Edits to a minibinder against holo-[acyl-carrier-protein] synthase

Our target is holo-[acyl-carrier-protein] synthase from Hyphomicrobiales: MLLIGIGLDLVEIPQFRALYALDDIVVLGRVFSPFELGEAANSTSQIDRLAGRFAAKEAVLKVLGGLQQGTAMTEIEIRASAGQPTIHLSGQAALRAKEMQIKSWLLSITHTQNAAAAVVIASG

Our first baseline is this 64-residue minibinder: METPEEFAARLAARVRALADANPYLTEAEKEGYHRYVDEIPGWPPDELIDLLIYRIFRIALGLK

This is the structural model for those sequences.
């Protein structure tokens, strides 16, 4: 196993909540997949979870070298599984990861009342 | 309801407002964002829409 990269990001939840409240489902659907939005009730816990998922997407992008033209944020999908979130790549994000010989991802997300943070490790 | 041109104009206005309000941007960076949105075509392709939305989130969240 070879460590290929590490990404870390932090999102301030009050700022994310304000942004979320101003956008409609069309704008949010360009950032979050239907699966990620499927639990998007108008509750604080849902918004805080989406902030954590945005931090995770940013952390993945740091490993991949940023958002490339033709890549959508929905191509980096954060899914819940057995109590731990997982990373699912598609499209250009998946092709970039393949070019970098990334074979697996580790992800951890944590929250306070005011911040969500995510760390990812890419290994090959 | 909203045409793609109207949607793009709304997103461009958001980028301008967020850039102007961001205390961590230099004047050159603010001018760069203004120029970037001034050059968006009236019927932008989907990938430009995706980049605009990403820019909105990054500026609003204090990311570079």
């Amino acid at each position: 196993m070879l460590l290929i990269g590490i990404g870390l990001d932090l999102v301030e939840i009050p700022q994310f909540r304000a942004l979320y409240a101003l956008d409609d489902i069309v704008v949010l659907g360009r950032v979050f997949s239907p699966f990620e939005l499927g639990e998007a009730a108008n509750s604080t816990s849902q918004i805080d979870r989406l902030a954590g998922r945005f931090a995770a997407k940013e952390a993945v992008l740091k490993v991949l070298g940023g958002l490339q033209q033709g890549t959508a944020m929905t191509e980096i999908e954060i899914r819940a599984s057995a109590g731990q979130p997982t990373i699912h790549l598609s499209g250009q994000a998946a092709l970039r990861a393949k070019e970098m010989q990334i074979k697996s991802w580790l992800l951890s997300i944590t929250h306070t009342q005011n911040a969500a943070a995510a760390v990812v490790i890419a290994s090959g | 309801m909203e045409t793609p041109e109207e949607f793009a104009a709304r997103l461009a206005a958001r980028v301008r407002a967020l850039a102007d309000a961001n205390p961590y941007l230099t004047e050159a960076e603010k001018e760069g964002y203004h120029r970037y949105v001034d050059e968006i075509p009236g019927w932008p392709p989907d990938e430009l829409i995706d980049l605009l939305i990403y820019r909105i989130f990054r500026i609003a969240l204090g990311l570079k």

Every structure and binding effect we discuss is computed, and none has been measured.

We begin with I49A, which is predicted to be harmless. I49, on the binder's third helix, rests against the target's R30, and alanine hardly reaches it. That packing seems dispensable, but with no gain we keep the baseline.

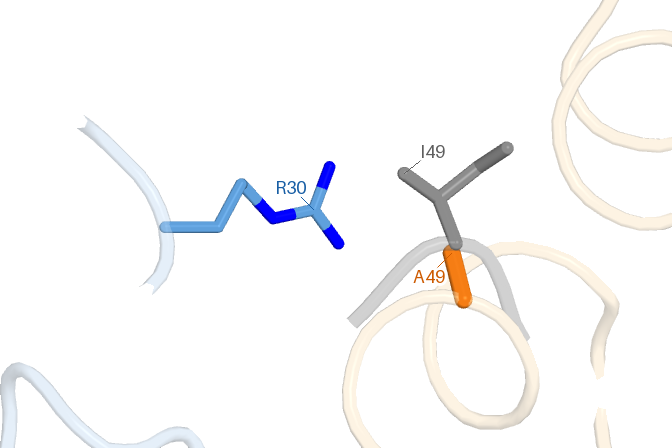
I49A beside target R30, with the old side chain gray, the new one orange and the target blue. Here and below, any dashes link polar atoms that lie close in one sampled model; some don't hold up in repeat predictions, and the text doesn't count them.

Next we pair D46E with D50E, and the prediction stays about level. Both binder aspartates form salt bridges with the target's R30, and both glutamates preserve them, so the flexible arginine apparently accepts either length of acid.

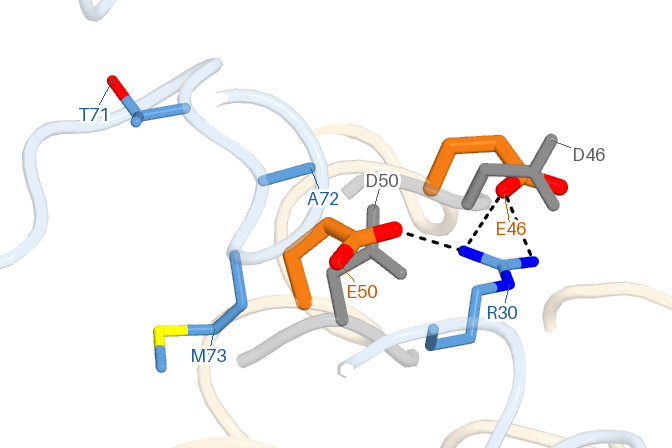
D46E and D50E with target R30, T71, A72 and M73.

Combining D46E with L61S also makes little predicted difference. The bridge to target R30 survives, while serine gives up most of the packing between the binder's L61 and target V11, Q15, F16 and F54. The contacts don't clearly explain why this costs so little.

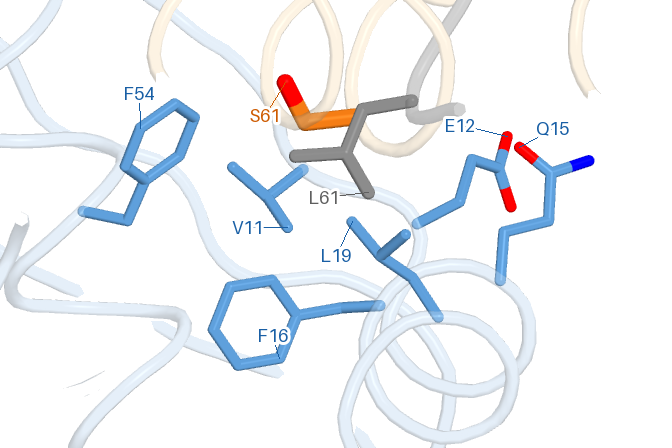
L61S with target V11, E12, Q15, F16, L19 and F54.

With L11F, the predicted effect is strongly negative. L11, on the binder's first helix, only grazes target V27, and the mutant cannot be placed reliably on the target. Perhaps the larger ring disturbs the binder's own packing.

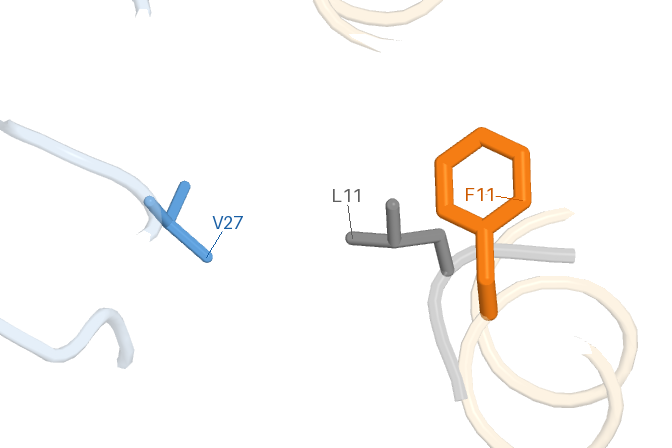
L11F laid onto the baseline's pose, near target V27.

L63A leaves predicted binding about where it was. This binder loop leucine lies against the target's E58, whereas alanine makes no lasting contact, suggesting that the leucine contributes little.

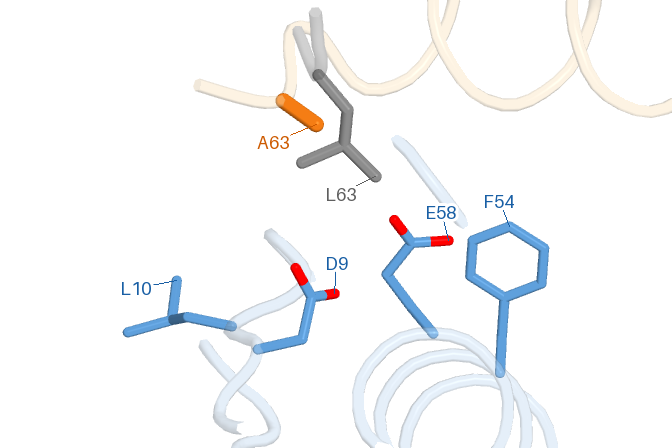
L63A with target D9, L10, F54 and E58.

Now take D46Q with D50L, which comes out behind in the prediction. Both acids that paired with target R30 become neutral, and the binding arrangement turns uncertain. Since glutamates are tolerated, lost charge is a plausible cause, though we cannot separate the two edits.

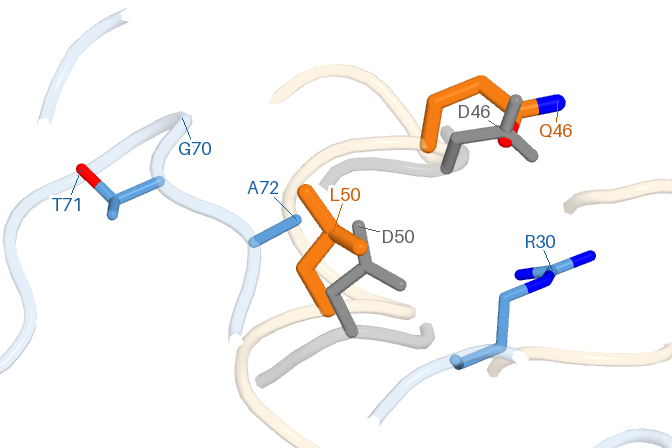
D46Q and D50L with target R30, G70, T71 and A72.

F57E is predicted to weaken binding. On the binder's third helix, F57 nestles among the target's F16, L19, V31 and F54. The glutamate mutant has no dependable pose, probably because this greasy pocket offers little to compensate for burying a charge.

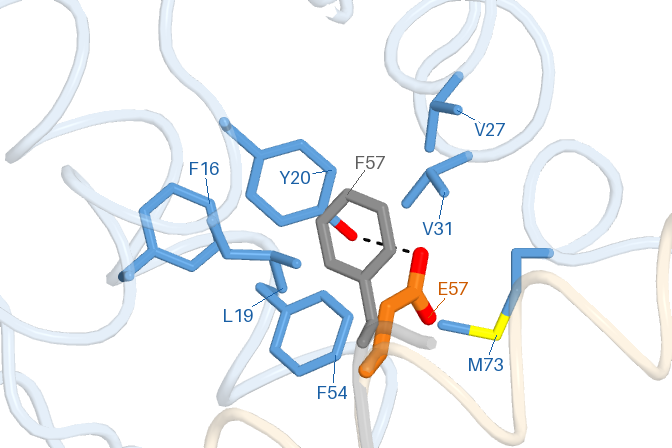
F57E amid target residues including F16, L19, V31 and F54.

R14K together with D50W falls far behind in the prediction. The binder's R14 only brushes target L19 and L22, while its D50 bridges to target R30. We might suspect the bulky, uncharged tryptophan, but neither edit is tested alone and the mutant's placement is unresolved.

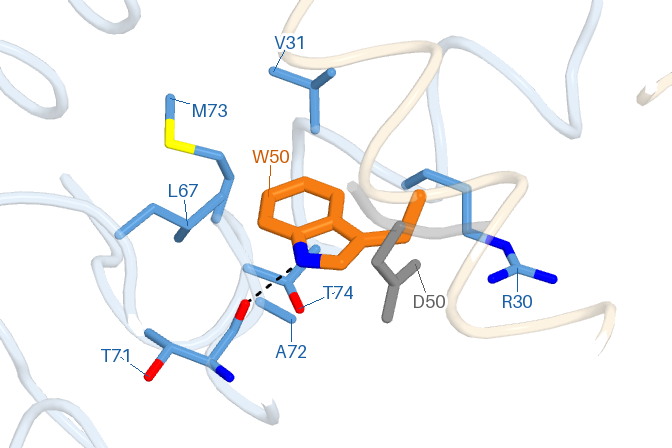
D50W with nearby target residues, including R30, L67, A72 and M73.

With L51Q, the modelled interaction gets much stronger. The leucine, on the binder's third helix, simply leans on target L67, whereas glutamine hydrogen bonds to the backbone of target L67 and Q68. The likely lesson is that this loop offers polar backbone groups that an amide can satisfy and a hydrocarbon cannot. Nearby, binder W43 and E47 pick up target Q69, and binder D50 meets target A72, although the salt bridge from binder R10 to target D24 disappears. This mutant becomes the baseline.

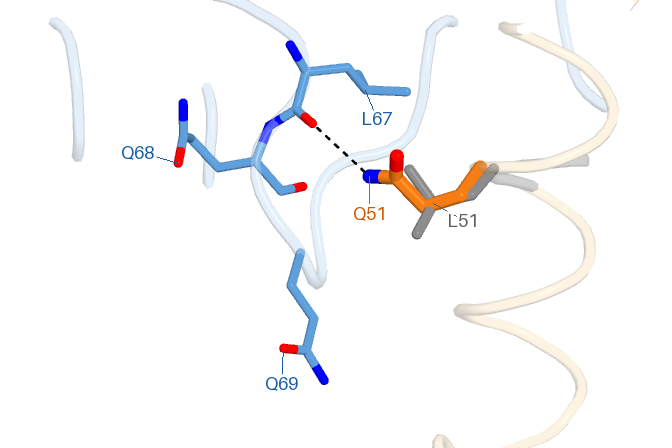
L51Q with target L67, Q68 and Q69.

I53V is essentially neutral in the prediction, so we leave it aside. Valine is one carbon smaller, yet it sits against the target's V27 and R30 just as isoleucine does.

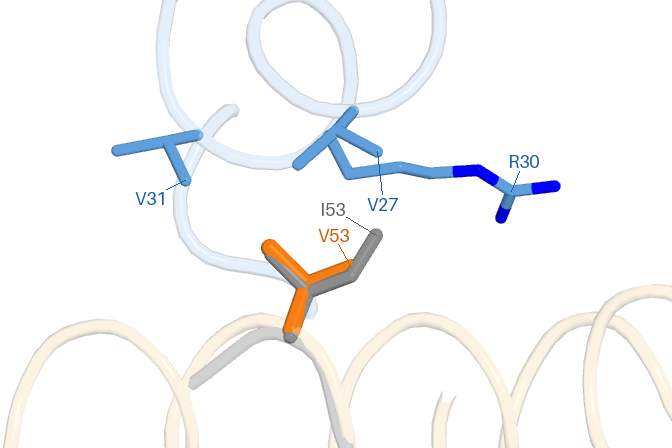
I53V with target V27, R30 and V31.

For P41S, the predicted effect is positive. Neither residue, on the binder's second helix, keeps in contact with the target. Elsewhere, binder E47 gains packing against target Q69, and binder Q51 loses its bond to target Q68. These shifts offer no clear explanation, though replacing a rigid proline may let the backbone settle differently. We carry P41S forward.

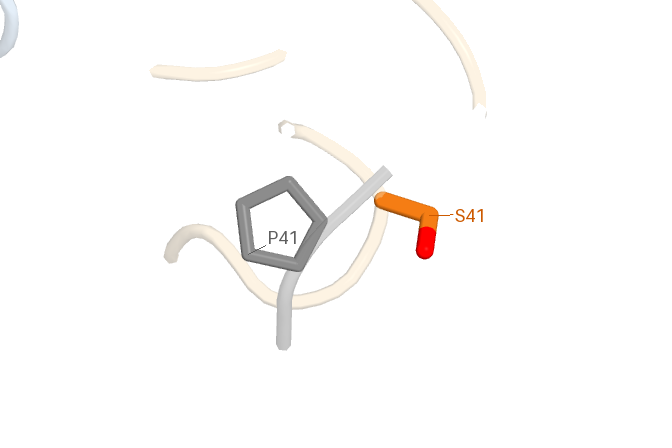
P41S, with no target residue close enough to draw.

F57N is predicted to be harmful. Asparagine hydrogen bonds to target Y20 and still touches F54, but abandons the target's F16, L19 and V31. Other contacts go too, including the hydrogen bond from binder Y54 to target E58. Both polar replacements thus suggest that this pocket prefers a large hydrophobic group.

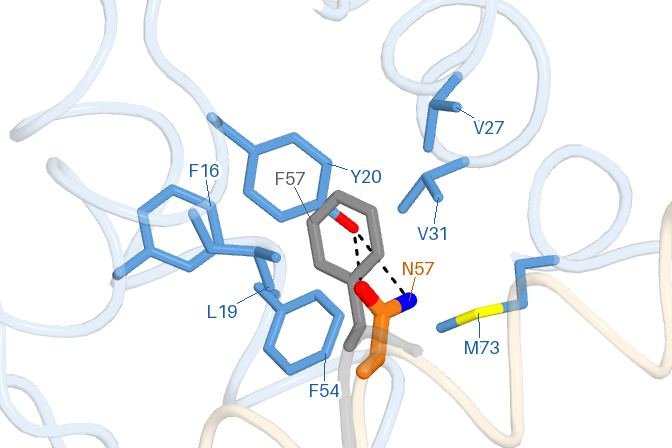
F57N with target residues including F16, L19, Y20, V31 and F54.

When we combine R14Y and R58E, the modelled interaction gets much weaker. In the current baseline, binder R14 forms a salt bridge with target D23, and binder R58 with target E58. Both bridges vanish: the tyrosine merely skims target L22, and the new glutamate finds no stable partner. Repulsion from the target's E58 could add to the cost, but we cannot divide the blame.

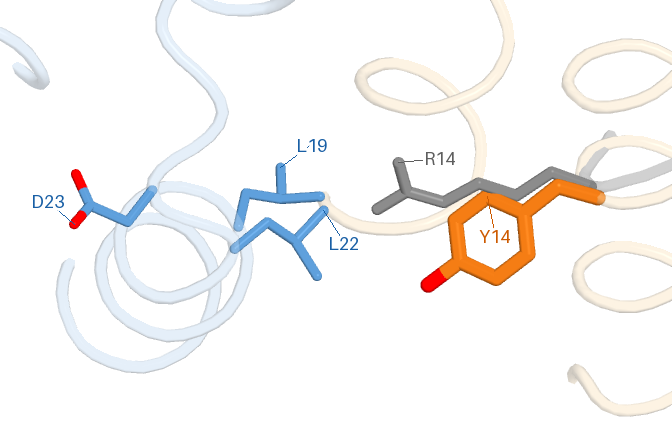
R14Y with target L19, L22 and D23.

N22S with I53V comes out ahead in the prediction. Binder position 22 lies in a loop, without a consistent target contact before or after, and valine retains the packing on target V27 and R30. I53V alone is neutral on an earlier baseline, so the gain may involve N22S or the combination, but the contacts don't explain it. Both edits join the baseline.

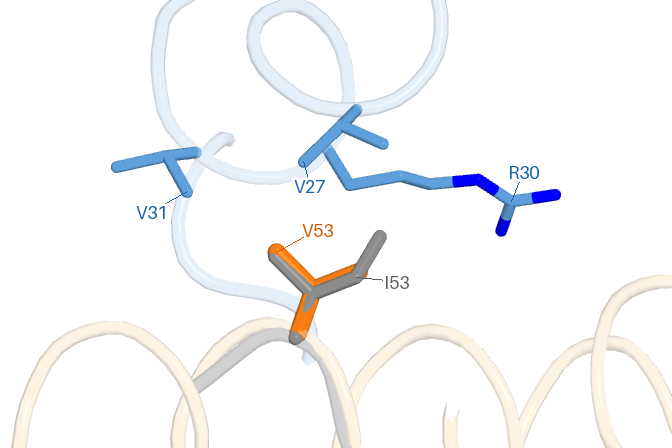
I53V beside target V27, R30 and V31.

E47Q brings no real predicted change. Like the binder's glutamate, glutamine hydrogen bonds to target Q69 and lies against G70, so a negative charge seems unnecessary here.

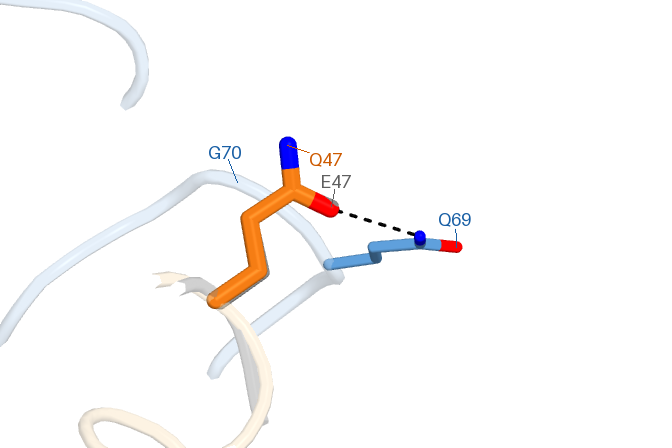
E47Q with target Q69 and G70.

D50P plus Q51A is predicted to weaken binding greatly. Proline still touches target A72 but cannot bridge to R30, and alanine loses the hydrogen bond to the backbone of target L67. The binder's D46 also lets go of target R30. Proline may distort the third helix as well, so several causes could be acting together.

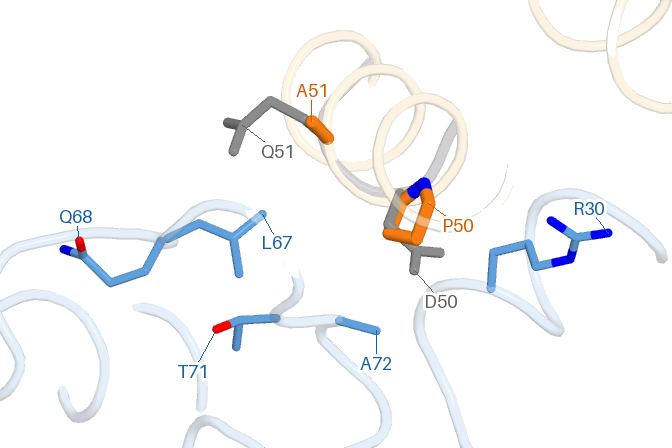
D50P and Q51A with target R30, L67, Q68, T71 and A72.

W43F with I49A is predicted to be harmless, without improving on the baseline. In the binder's loop, phenylalanine keeps tryptophan's packing against target Q69 but lacks its hydrogen bond, while alanine still reaches target R30. New hydrogen bonds from binder D46 and Q51 to the target may offset the loss.

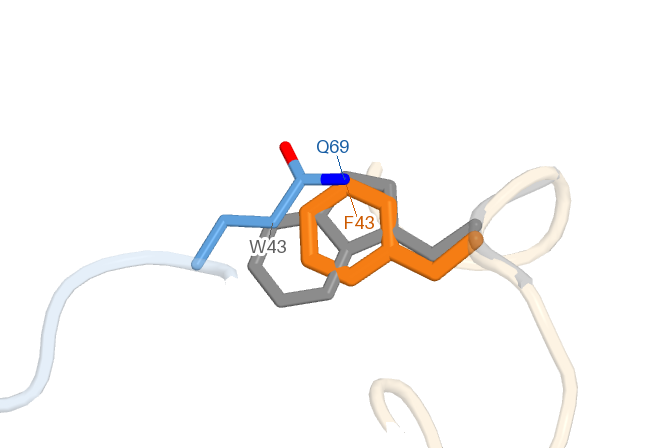
W43F beside target Q69.

Pairing F7S with R58K leaves the modelled interaction much the same. Serine drops the first helix's contacts with target V26 and V27, while lysine maintains the salt bridge to target E58. In this pairing, at least, the ring seems expendable and either positive side chain serves.

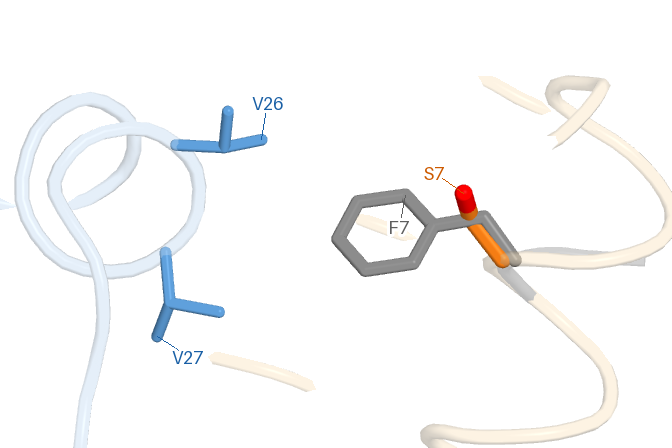
F7S with target V26 and V27.

E47K has a negative predicted effect. Lysine stays against target G70 but loses the hydrogen bond to Q69. Binder W43 loses its own bond to that glutamine, and binder Q51 switches from the backbone of target L67 to Q68. Given that E47Q is tolerated, this position probably needs a hydrogen bond acceptor, which lysine's side chain lacks.

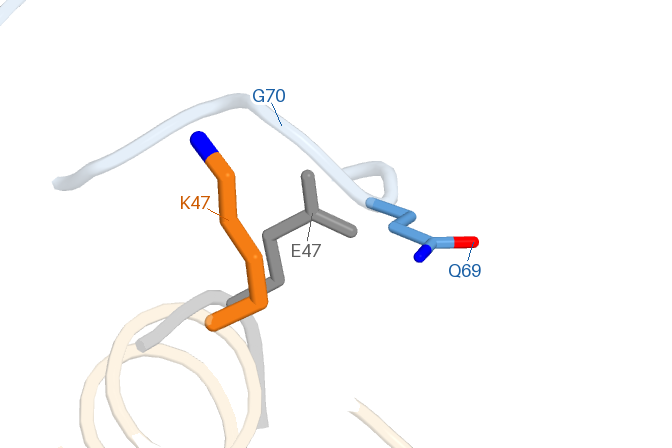
E47K with target Q69 and G70.

The best design overall carries N22S, P41S, L51Q and I53V, and it comes out far ahead of the start in the prediction, with a confidently modelled interface: METPEEFAARLAARVRALADASPYLTEAEKEGYHRYVDEISGWPPDELIDQLVYRIFRIALGLK

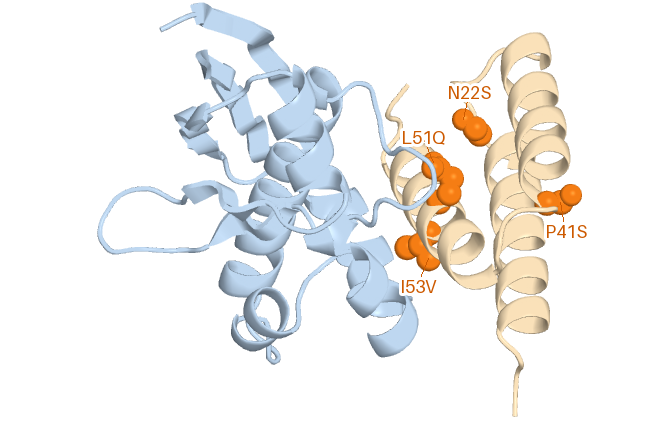
The final complex, with the target pale blue, the binder pale orange and the side chains changed from the start as orange spheres.

So what does this target want? The predictions favor an interface carried by the binder's third helix. They favor a large hydrophobic residue at binder position 57, facing target F16, L19, V31 and F54, and glutamine at 51, bonding to the target's loop backbone. Between them, binder Y54 contacts target E58, L61, L67 and M73, though no mutant tests it. Around this center, they favor acids at binder positions 46 and 50 for target R30, an acceptor at 47 for target Q69, and positive charges at 14 and 58 for target D23 and E58, although the evidence for those charges comes from paired edits.

Smaller side chains appear tolerated at binder positions 7, 49, 53, 61 and 63, and serines at 22 and 41 accompany predicted gains without steady target contacts. The predictions advise against polar residues at 57, lysine at 47, phenylalanine at 11, and combinations that strip away the salt bridges to target R30, D23 and E58 or put tryptophan or proline at binder position 50.